# Editing a helical minibinder against dUTPase

A leucine on a short helix marks the binding site on the target, deoxyuridine 5'-triphosphate nucleotidohydrolase (dUTPase). The starting design, a 70-residue minibinder, contacts it from two helices.

Target sequence: METLRVRVRRGVEASDLPLPEPASEHASGADLRSSEAGILQPGEIRAFGTGLSVEIPPGYEFQVRPRSGLALKSGVTVLNTPGTIDADYRGEIRVILYNASRVPFEVRRGDRVAQLVLAPVVRALWDEAECLEETSRQEGGFGSTGVR

Starting binder: GNGLTPEETKAGKEEFEREFEERTFRLQAEVKQRFRDAGPEDQAAFIEAQKAAIDSVLEVLMPRYAAVSQ

Folding the sequences together gives this model.
Amino acid sequence: METLRVRVRRGVEASDLPLPEPASEHASGADLRSSEAGILQPGEIRAFGTGLSVEIPPGYEFQVRPRSGLALKSGVTVLNTPGTIDADYRGEIRVILYNASRVPFEVRRGDRVAQLVLAPVVRALWDEAECLEETSRQEGGFGSTGVR
Amino acid sequence: GNGLTPEETKAGKEEFEREFEERTFRLQAEVKQRFRDAGPEDQAAFIEAQKAAIDSVLEVLMPRYAAVSQ
């Protein structure tokens, strides 16, 4: 797995929290902790600060993704807006949580509420064509050509 | 318990997480595309559409994975 150095600034509100660390030895995502406490009522959306700001190298982005197991266990997940942190963003990373359950959910300071994934960004240069080449899949989808 | 081995429970949880993330990502992307030209006056509608996307995925998946969620 390729690694990349990312400069990070930790605010005072997160000074005693660990920086994001892999969820497991081979995980591509790192657990992202809330620097705030709060109760997320049923149906509520609330942003939680992390106290972290990053300098992402050009050509990359961070993605804020749901924390493993949180939706299944508690019905709480990241509202994917914004789920992407662009390379020129220097503001605090905030996690927007949505409680889709019928019970209150407590977020404690330091709780892992999401995961942070570093991903390369590729931009298309359009090469306009009048026709596209035929493929074995065409418009038929997966079932039209079999599975390989 | 739920009649599943620990290995079956773990596999079920992993499959739920894969499906949940895949489906929510796809539906949330469709919502973002629908609201790509939205202004500040559309913020509430955009949020409700994102909630609805998540709710619809949970409505489909939670019954299928009930045995591993207990």

Besides this leucine, L72, the target offers a patch formed by T77, L79 and Y98, and a loop spanning N80 to P82. All structures and binding outcomes here are computed predictions, not measurements. Each round edits the template, meaning the best design so far.

## Round 1: K32L/I54R

Binder K32 rests against target N80, and I54 against target T77, L79 and Y98. The predicted effect of K32L/I54R is a severe impairment. The variant cannot be placed reliably. Putting a charge on the largely nonpolar patch is a likely cause, although the edits are not separated.

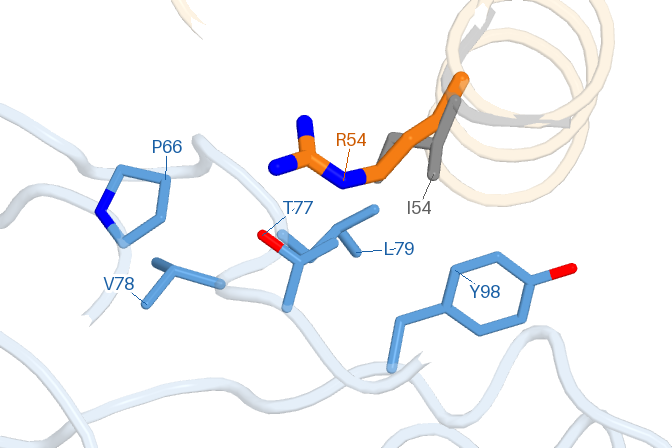
I54R overlaid on the earlier pose near target T77, L79 and Y98, with the old side chain gray, the new one orange and target residues blue. Only one of the repeated predictions is pictured each time, with dashes for its possible hydrogen bonds; the text follows the consensus of the predictions, so the two can differ.

## Round 2: E21A/F46D

Binder E21 grazes target R65, P66 and Q115, while F46 has no lasting target contact. The E21A/F46D variant is dropped, as it is predicted to bind far worse. No dependable pose emerges. Alanine may forfeit an attraction to target R65, or aspartate may disturb the binder's own packing.

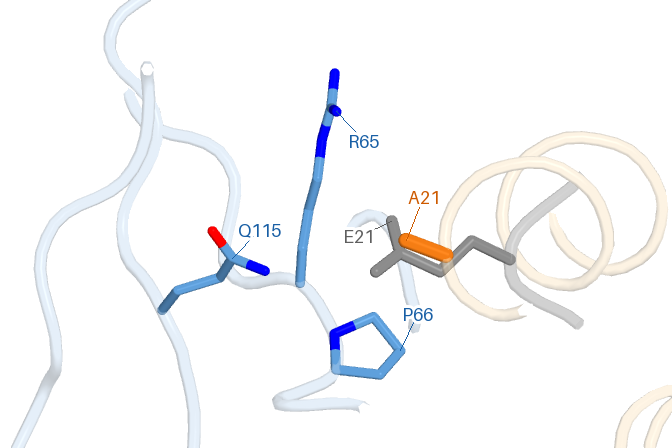
E21A beside target R65, P66 and Q115.

## Round 3: F20W/I54A/D55H

Binder F20 contacts target A71 and T77, I54 covers the Y98 patch, and D55 hydrogen-bonds to target Y98. Per the model, F20W/I54A/D55H probably lowers affinity sharply. The binding geometry becomes uncertain. Crowding by tryptophan, a cavity left by alanine or a lost hydrogen bond could each contribute.

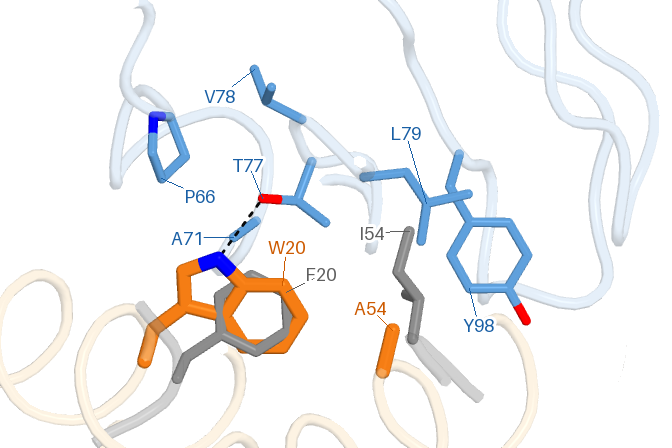
F20W and I54A with target A71, T77, L79 and Y98.

## Round 4: Q28L/S69Y

Binder Q28 lies against target N80, and S69 against target L72. Following Q28L/S69Y, the modelled complex is more stable, and the variant becomes the template. L28 reaches target N80 and T81, Y69 spans target L72 and K73, and binder I47 replaces K51 against target I45. Broader nonpolar packing may explain the gain, but neither edit can be credited alone.

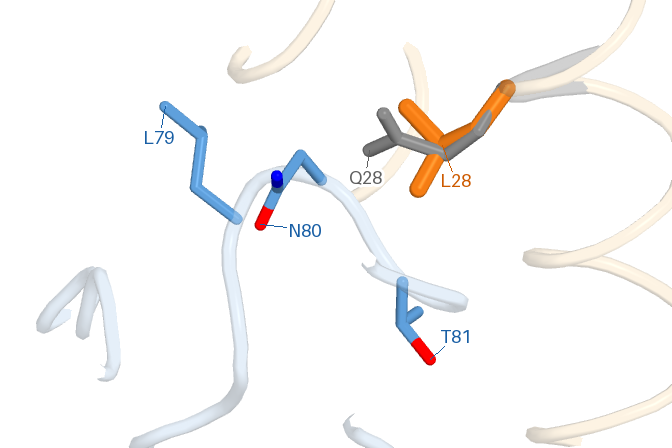
Q28L beside target L79, N80 and T81.

## Round 5: Y65K

Binder Y65 only brushes target L72. The predicted interface after Y65K is much less stable. No convincing pose remains. So slight a contact hardly explains the loss; the ring may support the binder's helices or shelter nonpolar side chains around target L72.

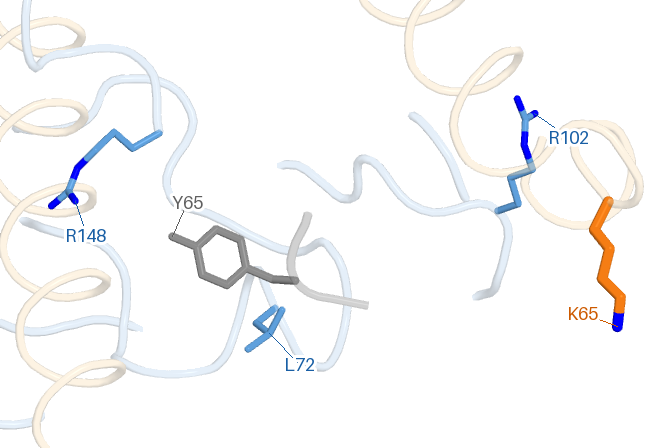
Y65K overlaid on the earlier pose, with target L72, R102 and R148.

## Round 6: K13I/K51F/V68S

Binder K13 leans on target L72, which V68 skims, while K51 contacts target Y98 and hydrogen-bonds to the target G43 backbone. For K13I/K51F/V68S, the prediction is a large impairment. The new contacts cannot be assigned. Phenylalanine cannot donate lysine's hydrogen bond, one possible cause among three edits.

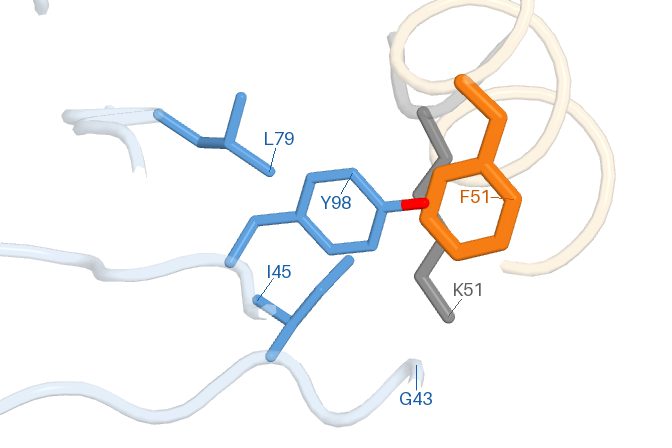
K51F near target G43, I45, L79 and Y98.

## Round 7: E19Y

Binder E19 makes no persistent contact with the target. The E19Y variant is discarded, with far weaker predicted binding. Its position on the target is unresolved, and the contacts do not explain the loss.

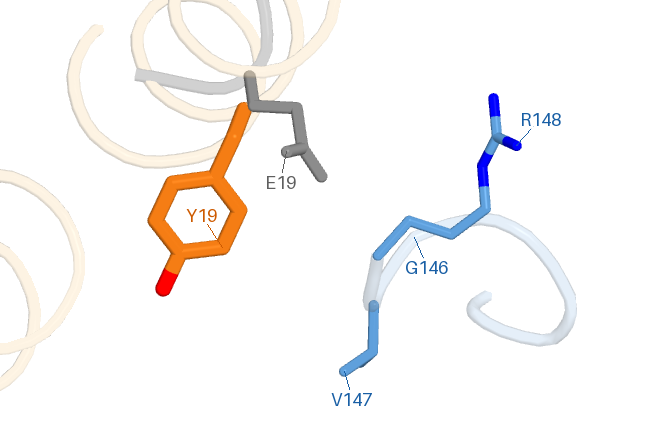
E19Y overlaid on the earlier pose, with target G146, V147 and R148.

## Round 8: F16I

Binder F16 sits against target A71 and L72. According to the model, F16I probably boosts affinity, and it is carried forward. I16 retains only the L72 contact. Binder E17 trades its hydrogen bond to target G69 for packing against G69 and L72, F20 shifts from target T77 toward S68, and K32 stops packing against target N80. The smaller side chain may let the first helix settle more closely.

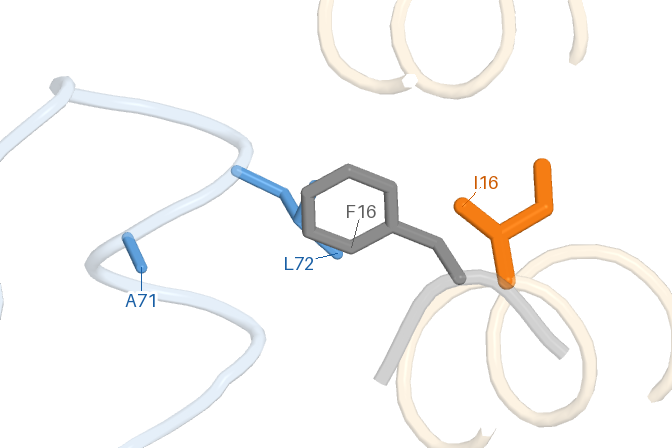
F16I against target A71 and L72.

## Round 9: E17V/F20Y/M62I

Binder E17 contacts target S68, G69 and L72; F20 covers target P66, S68, A71 and L72; and M62 meets target L72 and G75. After E17V/F20Y/M62I, the computed complex is less stable, so the template stands. Y20 adds a hydrogen bond to target T77, but V17 keeps only target S68, and I62 only target L72. Binder E21 exchanges its salt bridge with target R65 for a hydrogen bond to S68. These losses plausibly outweigh the new bonds.

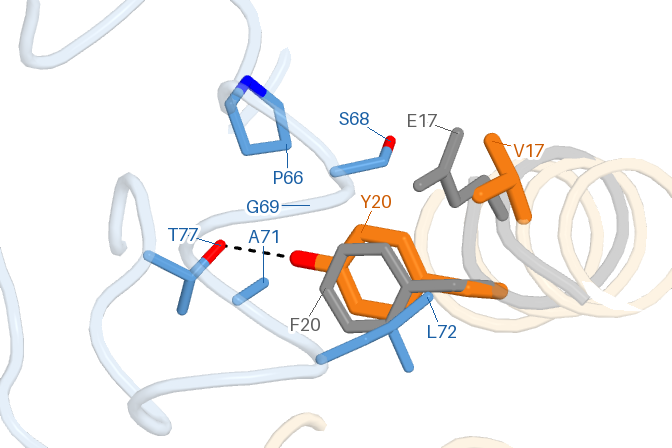
F20Y and E17V with target S68, G69, L72 and T77.

## Round 10: K32R/D42G/Y69S

In the template, K32 hydrogen-bonds to the target backbone at N80, T81 and P82, D42 has no regular partner, and Y69 now just grazes target K73. The modelled interface after K32R/D42G/Y69S is plausibly more stable, and all three edits are kept. R32 bonds only to the target T81 backbone, while G42 and S69 make no sustained contact. The contacts do not account for the gain.

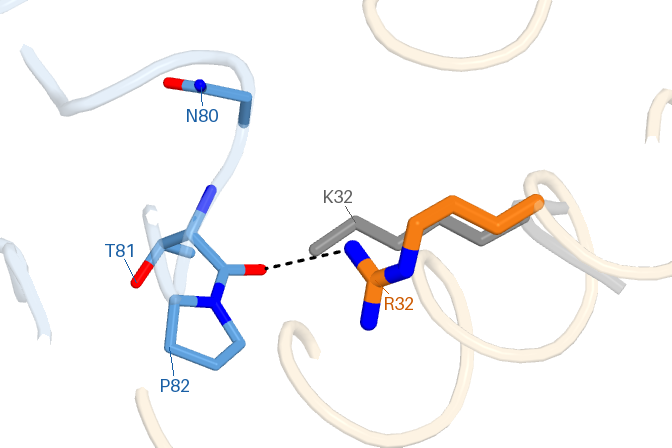
K32R beside target N80, T81 and P82.

## Round 11: K51R/I54L

Binder K51 bonds to the target G43 backbone and lies along target I45 and Y98, while I54 covers target T77, L79 and Y98. K51R/I54L is predicted to be a wash and is not adopted. Both replacements keep those contacts, presumably because their chemistry is conserved. Elsewhere, binder L28 gains target N80, while E17 loses its bond to target S68 and its contact with G69.

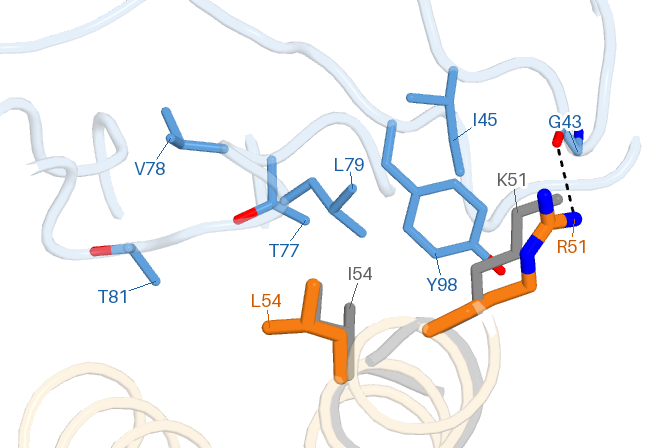
I54L and K51R with target G43, I45, T77, L79 and Y98.

## Round 12: Y65N

Binder Y65 now rests against target L72. The Y65N variant is rejected, being expected to bind much worse. It yields no trustworthy pose. As with lysine, a polar replacement seems unable to supply the ring's broad packing surface.

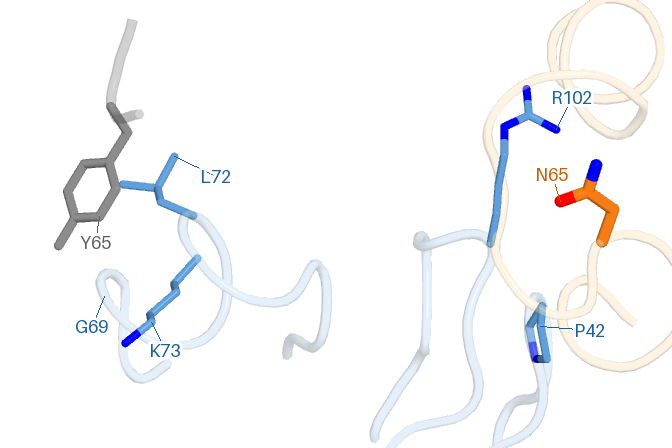
Y65N overlaid on the earlier pose, near target G69, L72 and K73.

## Round 13: R32K

Binder R32 hydrogen-bonds to the target T81 backbone. In the model, R32K probably leaves affinity unchanged, and arginine stays. Lysine bonds instead to the target backbone at N80 and P82. Either donor appears adequate, suggesting that the gain in round 10 owes more to D42G, Y69S or both.

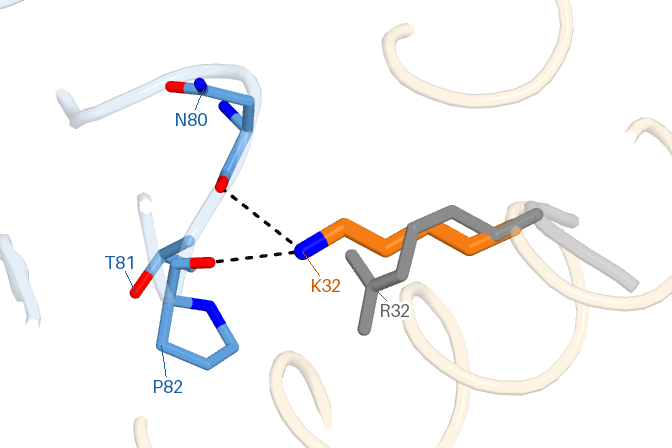
R32K beside target N80, T81 and P82.

## Round 14: I16R/L61R/M62A

Binder I16 and M62 press against target L72, which L61 touches lightly, and M62 also reaches target G75. Following I16R/L61R/M62A, the predicted complex is far less stable. No reliable arrangement is found. Two added charges and a shortened side chain probably dismantle the hydrophobic cover over target L72.

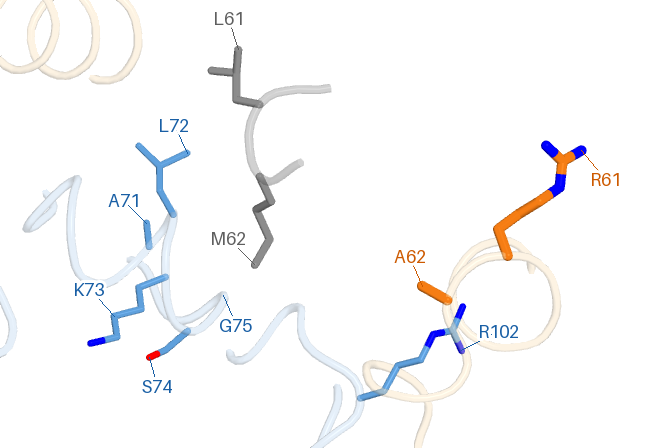
M62A and L61R overlaid on the earlier pose, near target A71, L72 and G75.

## Round 15: E17S/M62V

Binder E17 contacts target S68, G69 and L72 and forms a backbone hydrogen bond with S68, while M62 meets target L72 and G75. The computed interface after E17S/M62V is plausibly as stable as before, and the template is unchanged. S17 keeps just the hydrogen bond, V62 keeps target L72, and binder Y65 gains target K73. Unlike in round 9, binder E21 retains its salt bridge, which may help explain the milder result.

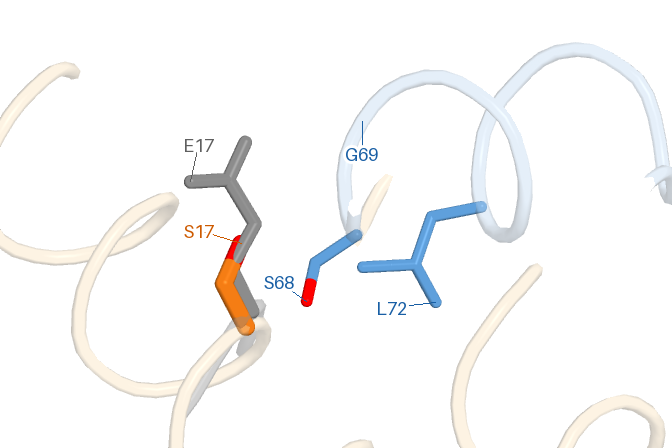
E17S with target S68, G69 and L72.

## Round 16: L28M

Binder L28 rests on target T81. L28M is a probable wash in the model, so leucine remains. M28 only skims target L79 and T81, but binder R32 adds bonds to the target backbone at N80 and P82, and L58 reaches target G75. These changes may offset one another.

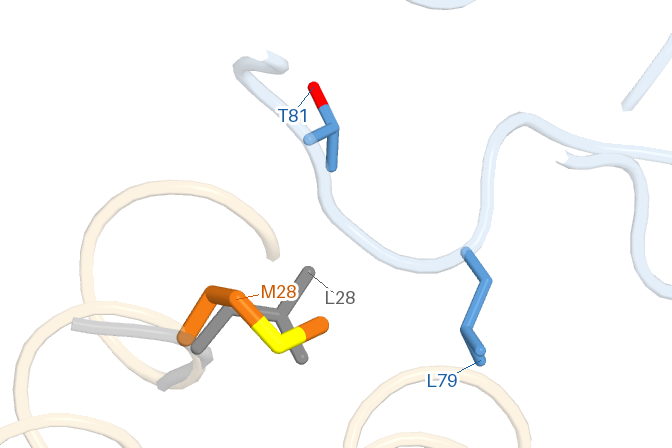
L28M near target L79 and T81.

## Round 17: L28M/D55N/L61S

Binder L28 contacts target T81, D55 packs and hydrogen-bonds with target Y98, and L61 brushes target L72. The L28M/D55N/L61S variant brings no predicted gain or loss and is set aside. The contact changes of round 16 recur, S61 still brushes target L72, and binder E17 loses its bond to target S68 and its contact with G69. N55 preserves both interactions with target Y98, suggesting that they need no negative charge.

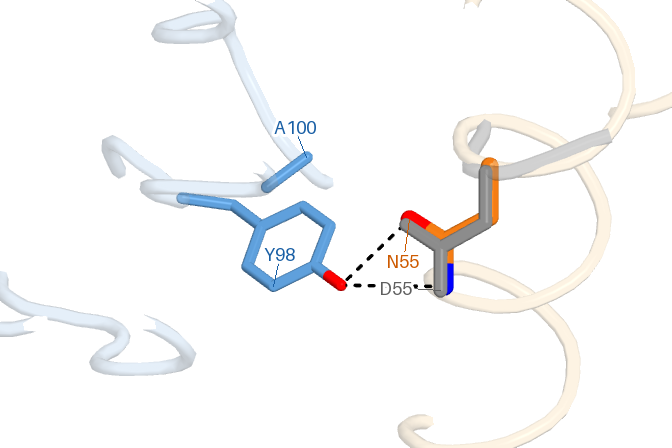
D55N beside target Y98 and A100.

## The resulting design

The best design is the round 10 template, predicted to bind far better than the start. It carries F16I/Q28L/K32R/D42G, with position 69 restored to serine.

Final binder: GNGLTPEETKAGKEEIEREFEERTFRLLAEVRQRFRDAGPEGQAAFIEAQKAAIDSVLEVLMPRYAAVSQ

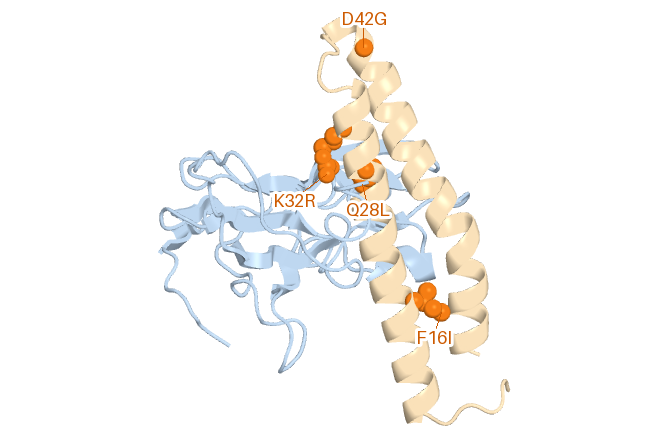
The final complex, with the target pale blue, the binder pale orange and side chains that differ from the start as orange spheres.

## What the target wants

The predictions favor a hydrophobic cover over target L72, built from binder I16, F20, L58, M62 and Y65. Isoleucine is preferred to phenylalanine at position 16, and tyrosine strongly to lysine or asparagine at 65. Around target Y98, they favor a branched aliphatic residue at binder position 54, a hydrogen-bonding aspartate or asparagine at 55, and lysine or arginine at 51 to reach the target G43 backbone.

Along the target's N80 to P82 loop, the modelled interface uses binder F25 and leucine or methionine at 28 for packing, with lysine or arginine at 32 for backbone hydrogen bonds. Binder E21 seems worth keeping opposite target R65, although no edit tests it alone.

The predictions argue against charges at binder positions 16 and 54 and against trimming 54 or 62 to alanine, with the caveat that this evidence comes from combined edits. They also disfavor tyrosine at 19, so a position without a lasting target contact is not necessarily free to change.